Q: The target is a bacterial MoaD/ThiS family protein, with this sequence: MQVKLYATLRALAGVTTLELPLADGATVRQLAECLAEHCPALAAQIFEPSGELSRRVHFMVDGRNSRWLPQGSETPLHSRQTLDVFPPAAGG

The starting minibinder is: SLIFLRSALLPFSPEEFEKILKDEDEEAISKLVKQIKKKFGLDGPVGLGPDPDDENTLILLLDSKNGDVYIVKIKRIEDSDKVSASLFKFEDD

Computed backbone of the complex, before any changes:
């Protein structure tokens, strides 16, 4: 399953795109976990120290923030979707 | 960090924007995205969703071919048929 990284996430990962070993039906949470596992430099951005998924990192599924989707971080994913991850939009 | 670049007003009624904030009107969302891209001269993939710190603010995330990332924050204007769009550039450290 392919995911594209943006801005500081791209810089921390050293790549624009990651191929993650996730099957169709994996959740946004599982994507986040897999991403942090494959790229440990991203872990502190993606997860709070408590282990909760960051509210401020944007996981986009076909151009929509997963926070808009009815299942939120439990949204099932499909490999044909575009998956984009943006860092926090801090600035106010 | 974010660097403010400029702002613009876009013609969206309070009712129209409320549906956009709830992801309830795909045509209105598409219209908003197209107007923002045209107004600010932006291209690339688009991420869209509510501001995690303010549910009444919409965030649009855009990539450019040069690797720059832009953020547009869209807010309603009280008693107006327009919304404000503020363009920011993502500064890499």
């Amino acid at each position: 399953m392919q995911v594209k990284l943006y801005a500081t996430l791209r810089a921390l990962a050293g790549v624009t795109t990651l191929e993650l070993p996730l099957a169709d039906g994996a959740t946004v949470r599982q994507l986040a976990e897999c991403l942090a596992e494959h790229c440990p430099a991203l872990a502190a951005q993606i997860f709070e120290p408590s282990g909760e998924l960051s509210r401020r990192v944007h996981f986009m599924v076909d151009g929509r923030n997963s926070r808009w989707l009815p299942q939120g971080s439990e949204t099932p994913l499909h490999s044909r979707q575009t998956l984009d991850v943006f860092p926090p939009a801090a600035g106010g | 960090s974010l660097i403010f670049l400029r702002s613009a007003l876009l013609p969206f009624s309070p009712e129209e924007f409320e549906k956009i904030l709830k992801d309830e009107d795909e045509e209105a969302i598409s219209k908003l995205v197209k107007q923002i891209k045209k107004k600010f001269g932006l291209d690339g993939p688009v991420g869209l969703g509510p501001d995690p710190d303010d549910e009444n603010t919409l965030i649009l995330l855009l990539d450019s071919k040069n690797g720059d990332v832009y953020i547009v924050k869209i807010k309603r204007i009280e008693d107006s048929d327009k919304v404000s769009a503020s363009l920011f550039k993502f500064e890499d450290d």

A: All structures and effects here come from computation, and none from experiment.

Q: The starting design is the first template. Its L2, in the first strand, rests against target A89 and G91. With L2Q, would the binder hold the target more firmly?

A: No, less firmly, by prediction. The glutamine hydrogen-bonds to the backbone of target A89 and touches A90, but leaves G91. The new bond probably fails to repay the loss of a nonpolar side chain beside these small residues.

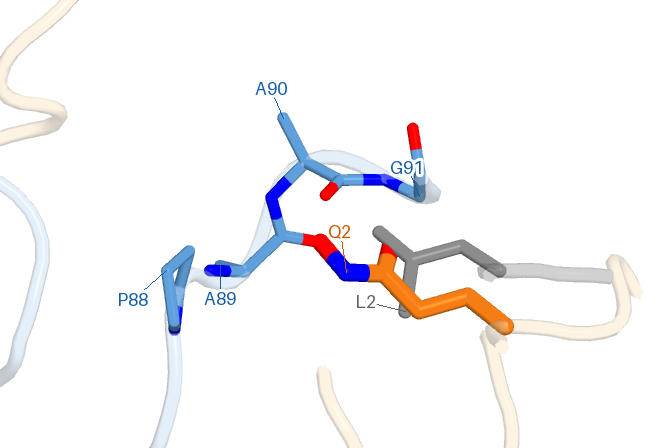
L2Q beside target A89, A90 and G91, with the old side chain gray, the new one orange and target residues blue. Only one of the repeated predictions is pictured each time, with dashes for its possible hydrogen bonds; the text counts only contacts that most of the models share.

Q: Binder P45, in a loop, has no lasting contact with the target. Does P45R make the binder less sticky?

A: No, it is predicted to be about equally sticky. The arginine only grazes target K4 and Y6, apparently adding nothing useful, so the template stays.

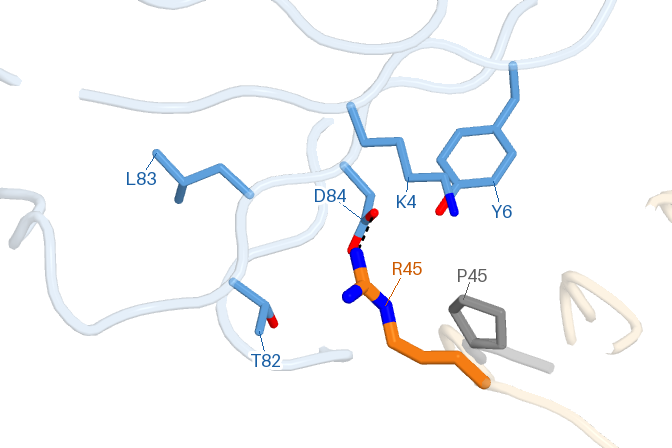
P45R with target K4, Y6 and D84.

Q: Binder D53, also in a loop, forms a salt bridge with target R56. What happens to binding with D53Q?

A: Predicted binding drops sharply, and the binder has no reliable placement on the target. Glutamine is polar but neutral, so the likely cost is the loss of negative charge near target R55 and R56.

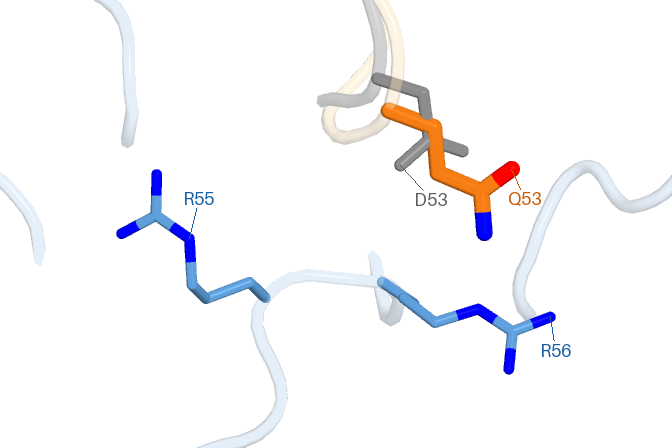
D53Q with target R55 and R56.

Q: In the second strand, binder L48 makes backbone hydrogen bonds with target G63 and N65 and leans on W68. Is the L48G variant a better binder than the template?

A: No, it is predicted to be a far poorer one, with no dependable complex. Glycine still has the backbone groups for those bonds, but its flexibility may loosen the strand that holds them in place.

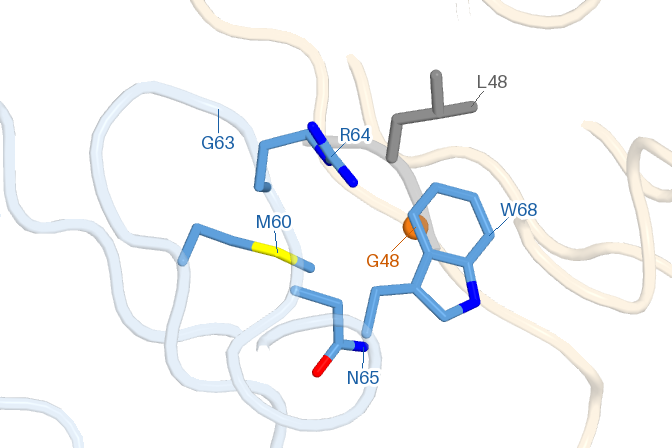
L48G with target G63, N65 and W68.

Q: Back at the binder's salt bridge with target R56, does D53A improve binding over the template?

A: No, predicted binding declines steeply, and the docking is again uncertain. Alanine and glutamine differ in size and polarity, yet both are uncharged, which points to the missing charge as the cause.

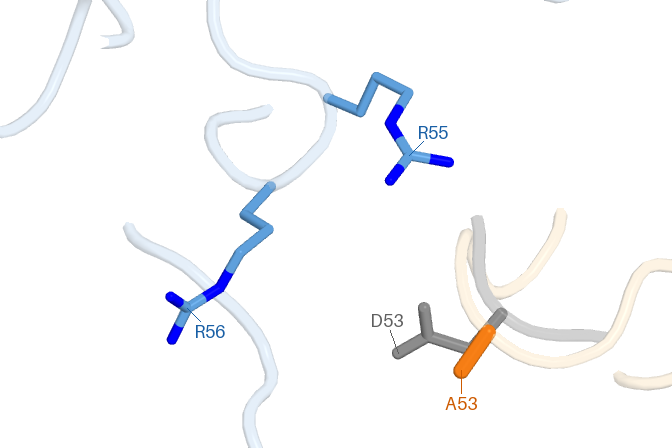
D53A with target R55 and R56.

Q: Verdict on L48F, G49L and V69I together? Binder L48 bonds to the target's backbone, G49 skims target N65 and W68, and V69, in the fourth strand, meets target Y6, A7 and F86.

A: Strongly detrimental in the prediction, which cannot place the binder with confidence. Bulkier neighbors at 48 and 49 might crowd the strand pairing, but no single mutation can be blamed.

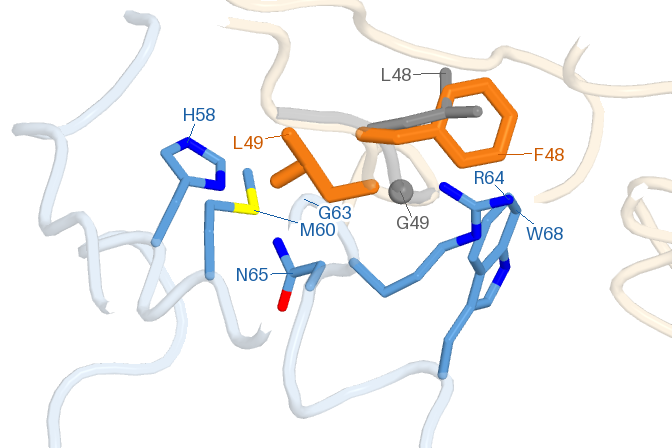
L48F and G49L laid onto the template's pose, with target G63, N65 and W68.

Q: Had binder L48, which lies against target W68, been changed by L48M alone, would the grip be firmer?

A: No, the predicted grip is about as firm as before. Methionine keeps the backbone bonds to target G63 and N65 and the contact with W68, while binder D63 slips off target Y6. It seems an adequate substitute, but is not carried forward.

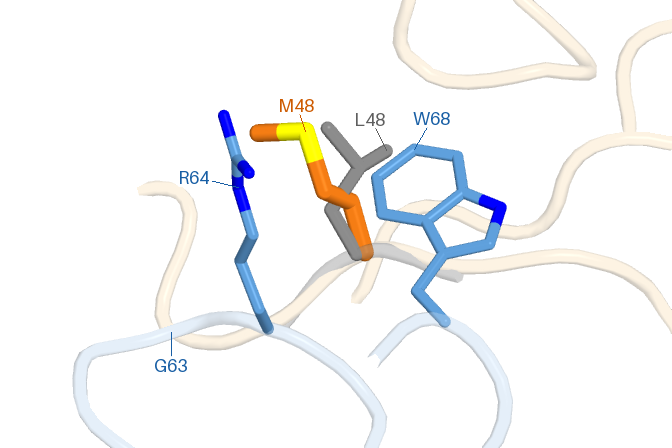
L48M with target G63, R64 and W68.

Q: Binder L21, in the first helix, hydrogen-bonds through its backbone to target W68. L61, in the third strand, covers target H58, M60 and F86, and F90, in the fifth, meets target A7, T8 and P87. Do L21Q, L61S and F90L together make it less sticky?

A: Yes, far less sticky by prediction, with no trustworthy bound arrangement. Each mutation shrinks a hydrophobic side chain or makes it polar, which could harm the interface or the fold. Their shares cannot be separated.

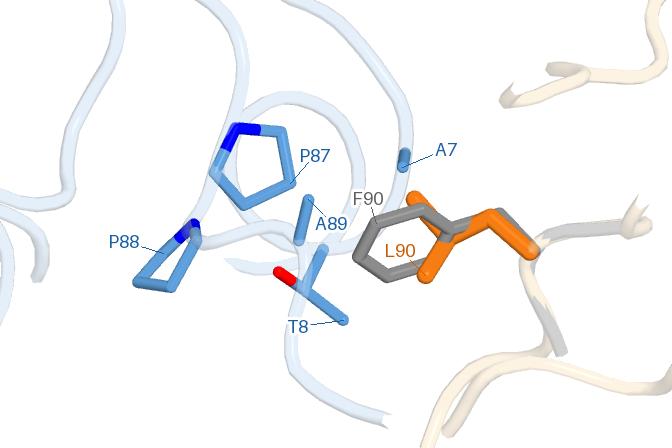
F90L laid onto the template's pose, with target A7, T8 and P87.

Q: What happens to binding if L48A trims the binder's leucine beside target W68?

A: Predicted binding stays put, and so does the template. Alanine keeps the backbone bonds and still touches target W68, which binder I29 now reaches too, though binder P52 loses its hydrogen bond to target R55. Since alanine serves and glycine does not, a steady backbone probably matters more here than a large side chain.

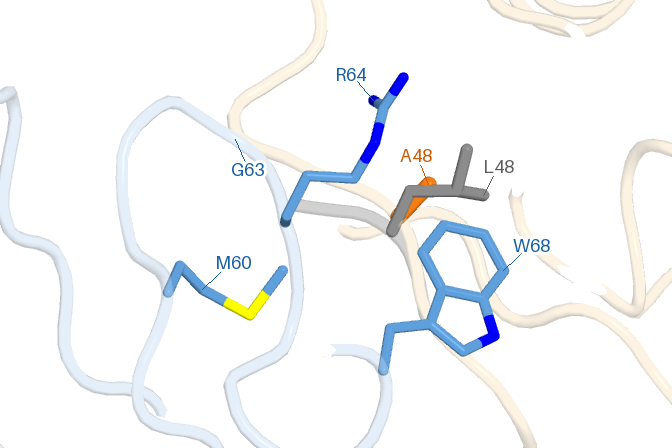
L48A with target G63, R64 and W68.

Q: Binder P52, in a loop, sits against target R55, R56 and H58, with a backbone hydrogen bond to R55. In the strands, binder L58 touches target W68 and I71 touches target A89. Is the variant with P52N, L58I and I71Y a better binder?

A: No, it is predicted to be much poorer, and no convincing complex emerges. Losing the proline may relax the loop carrying binder D53, but either of the other mutations could be responsible.

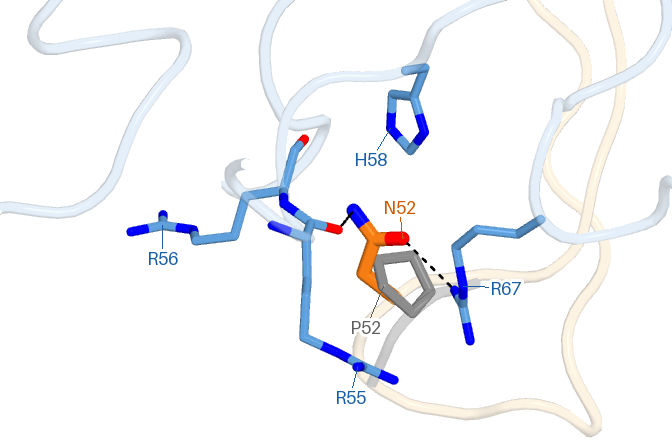
P52N with target R55, R56 and H58.

Q: Binder D63, in the third strand, forms a salt bridge with target K4 and touches Y6. Does D63E improve binding over the template?

A: Yes, predicted binding improves. Glutamate keeps those contacts and adds a salt bridge with target R10, probably because its extra carbon carries the charge within reach of both basic residues. This variant becomes the template.

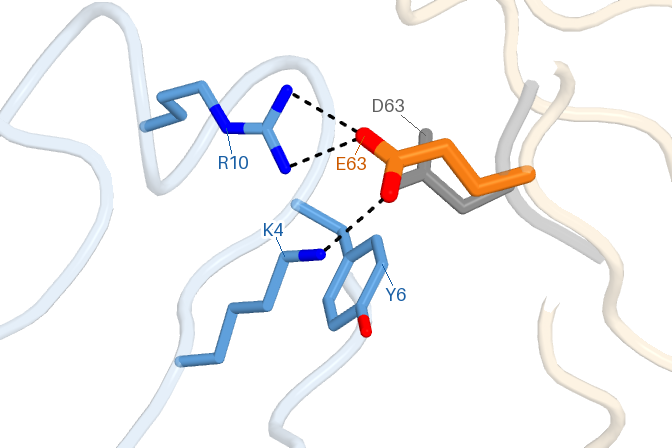
D63E with target K4, Y6 and R10.

Q: Verdict on L61F, where the binder's leucine covers target H58, M60 and F86?

A: Highly beneficial, as predicted binding goes. Phenylalanine retains those partners and reaches target A89, while binder L48 loses touch with target R64. The broad ring likely fills this largely nonpolar patch better than leucine does. L61F joins D63E in the template.

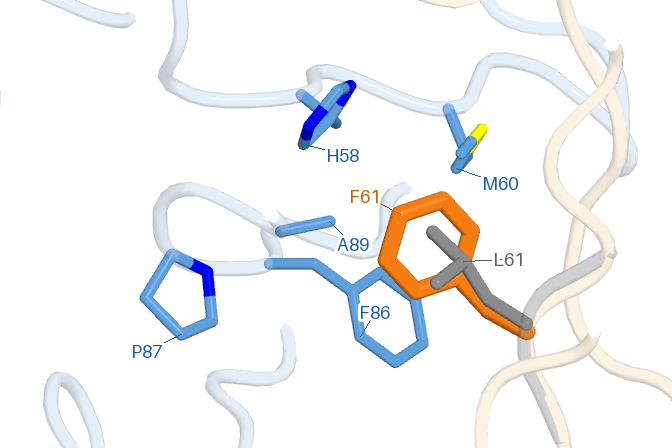
L61F with target H58, M60, F86 and A89.

Q: Binder P45 still has no stable target contact. Would P45R give this template a firmer hold?

A: No, the predicted hold is weaker, so the proline stays. The arginine merely brushes target G63, which does not explain the decline. A mutation that is neutral in one template can evidently cost something in another.

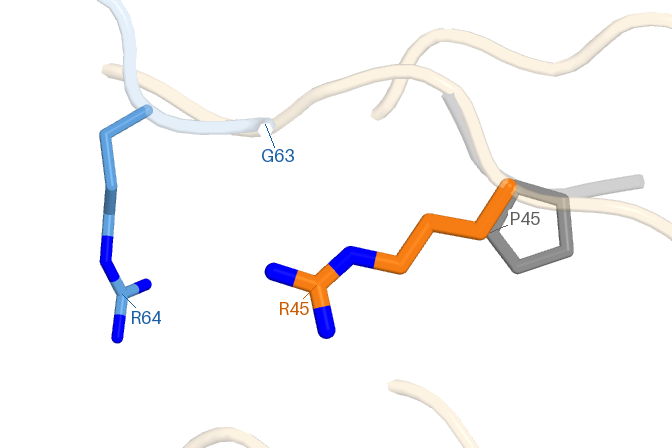
P45R with target G63 and R64.

Q: Binder I20, in the first helix, grazes target W68. D23, in the next loop, touches W68 and forms a salt bridge with target R64. G47, in the second strand, hardly reaches target M60 and G63. Do I20V, D23G and G47F together make the binder less sticky?

A: No, it is predicted to become stickier, and all three enter the template. Binder V20 and G23 only skim target W68, and the salt bridge from 23 is gone. F47 spreads across target Y6, M60, G63, D84 and F86, taking over contacts from binder V46, while binder L48 regains target R64 and K73 meets target A89. The new ring is a plausible source of the gain, though no variant isolates it.

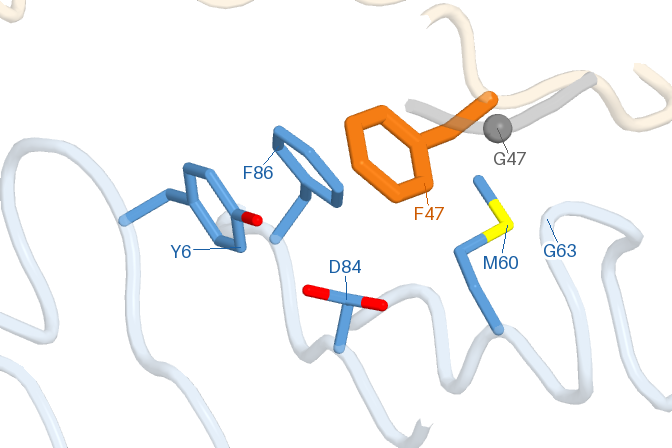
G47F with target Y6, M60, G63, D84 and F86.

Q: Binder F47 and F61 now share target M60 and F86, and V69 touches target Y6 and F86. What happens to binding with F47L, F61L and V69I?

A: Predicted binding decreases, and the template is kept. Binder L47 no longer reaches target G63 or F86, L61 retains only target F86, and I69 trades target Y6 for A7. Binder K73 also loses a hydrogen bond to the backbone of target A89. Leucines probably cover this surface less fully than rings, in line with the L61F result, though the three effects are entangled.

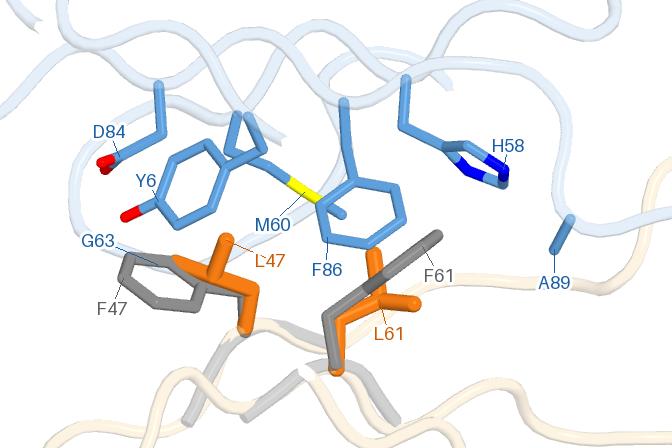
F47L and F61L with target Y6, H58, M60 and F86.

Q: Binder E26, in the second helix, forms a salt bridge with target R64. Is the E26D variant a better binder?

A: No, the predictions put them on par, so E26 stays. The shorter aspartate makes no lasting target contact, which suggests that this salt bridge contributes little.

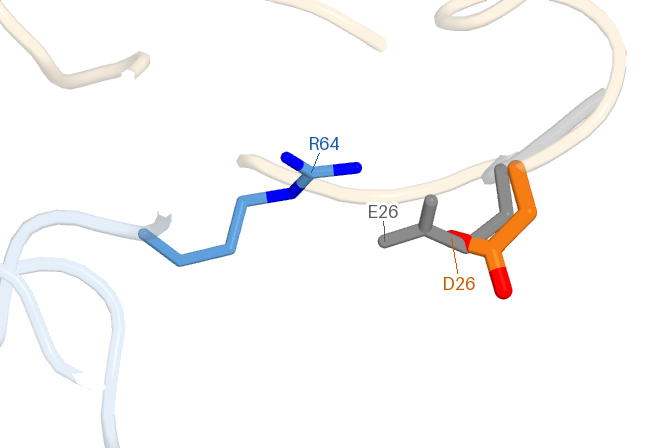
E26D with target R64.

Q: Binder L48 pairs with the target's backbone and touches target R64 and W68, V69 meets target Y6 and F86, and I71 meets target A89. Do L48T, V69I and I71F improve on the template?

A: No, predicted binding is level, and none is carried forward. Threonine keeps the backbone bonds and target W68 but leaves R64. Binder I69 adds target A7, and F71 stays on target A89, which binder L2 lets go. These positions seem tolerant, although opposing effects could be canceling.

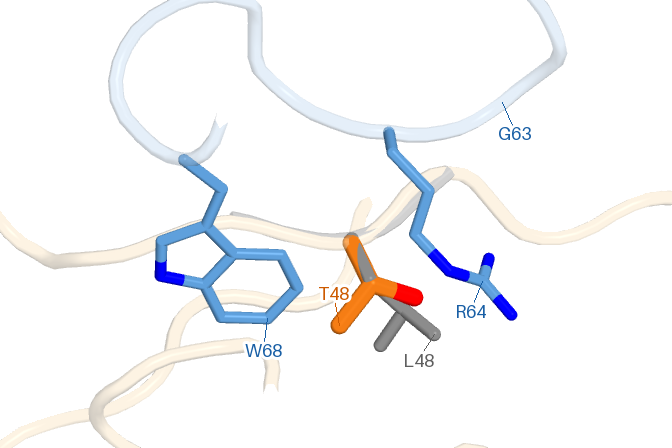
L48T with target G63, R64 and W68.

Q: Verdict on D53E, at the binder's salt bridge with target R56?

A: Neutral by prediction, so D53 stays. Glutamate only brushes target R56, yet avoids the collapse seen with glutamine and alanine. Nearby negative charge may matter more than an exact salt bridge, although this improved template may also be more forgiving.

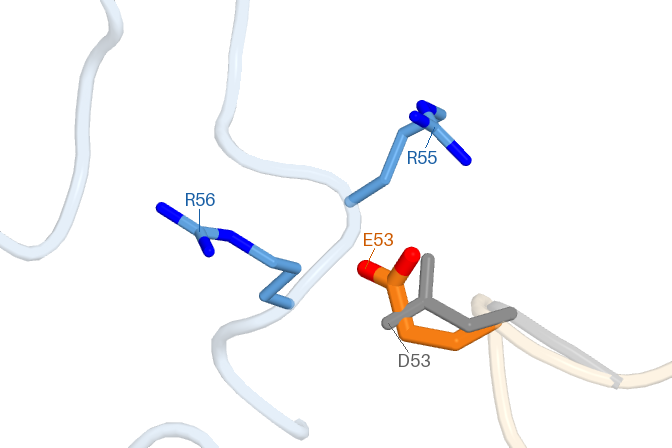
D53E with target R55 and R56.

Q: Which design is best overall?

A: The one carrying I20V, D23G, G47F, L61F and D63E. It is predicted to bind far better than the starting design, with a confidently modelled interface.

Its sequence is: SLIFLRSALLPFSPEEFEKVLKGEDEEAISKLVKQIKKKFGLDGPVFLGPDPDDENTLILFLESKNGDVYIVKIKRIEDSDKVSASLFKFEDD

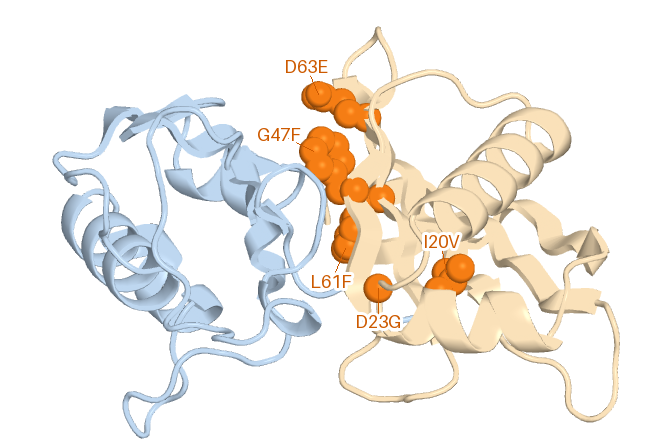
The whole final complex, with the target pale blue, the binder pale orange and side chains that differ from the start as orange spheres.

Q: What does this target want from a binder?

A: The predictions favor aromatic cover over the target's strands. Phenylalanine at binder 61, over target H58, M60 and F86, has the clearest support. Another at 47 extends the cover to target Y6, though its evidence comes from combined mutations.

They also favor acidic side chains in particular places: glutamate at binder 63, long enough to reach target K4 and R10, and aspartate or glutamate at 53, near target R56. Salt bridges with target R64 appear dispensable.

Binder 48 should keep its backbone paired with target G63 and N65, with a side chain such as leucine, methionine or alanine against target W68.

The predictions argue against glycine at binder 48, an uncharged residue at 53, glutamine at 2 and arginine at 45. More tentatively, since they appear only in combinations, they disfavor bulk at both 48 and 49, serine at 61 and the loss of proline at 52.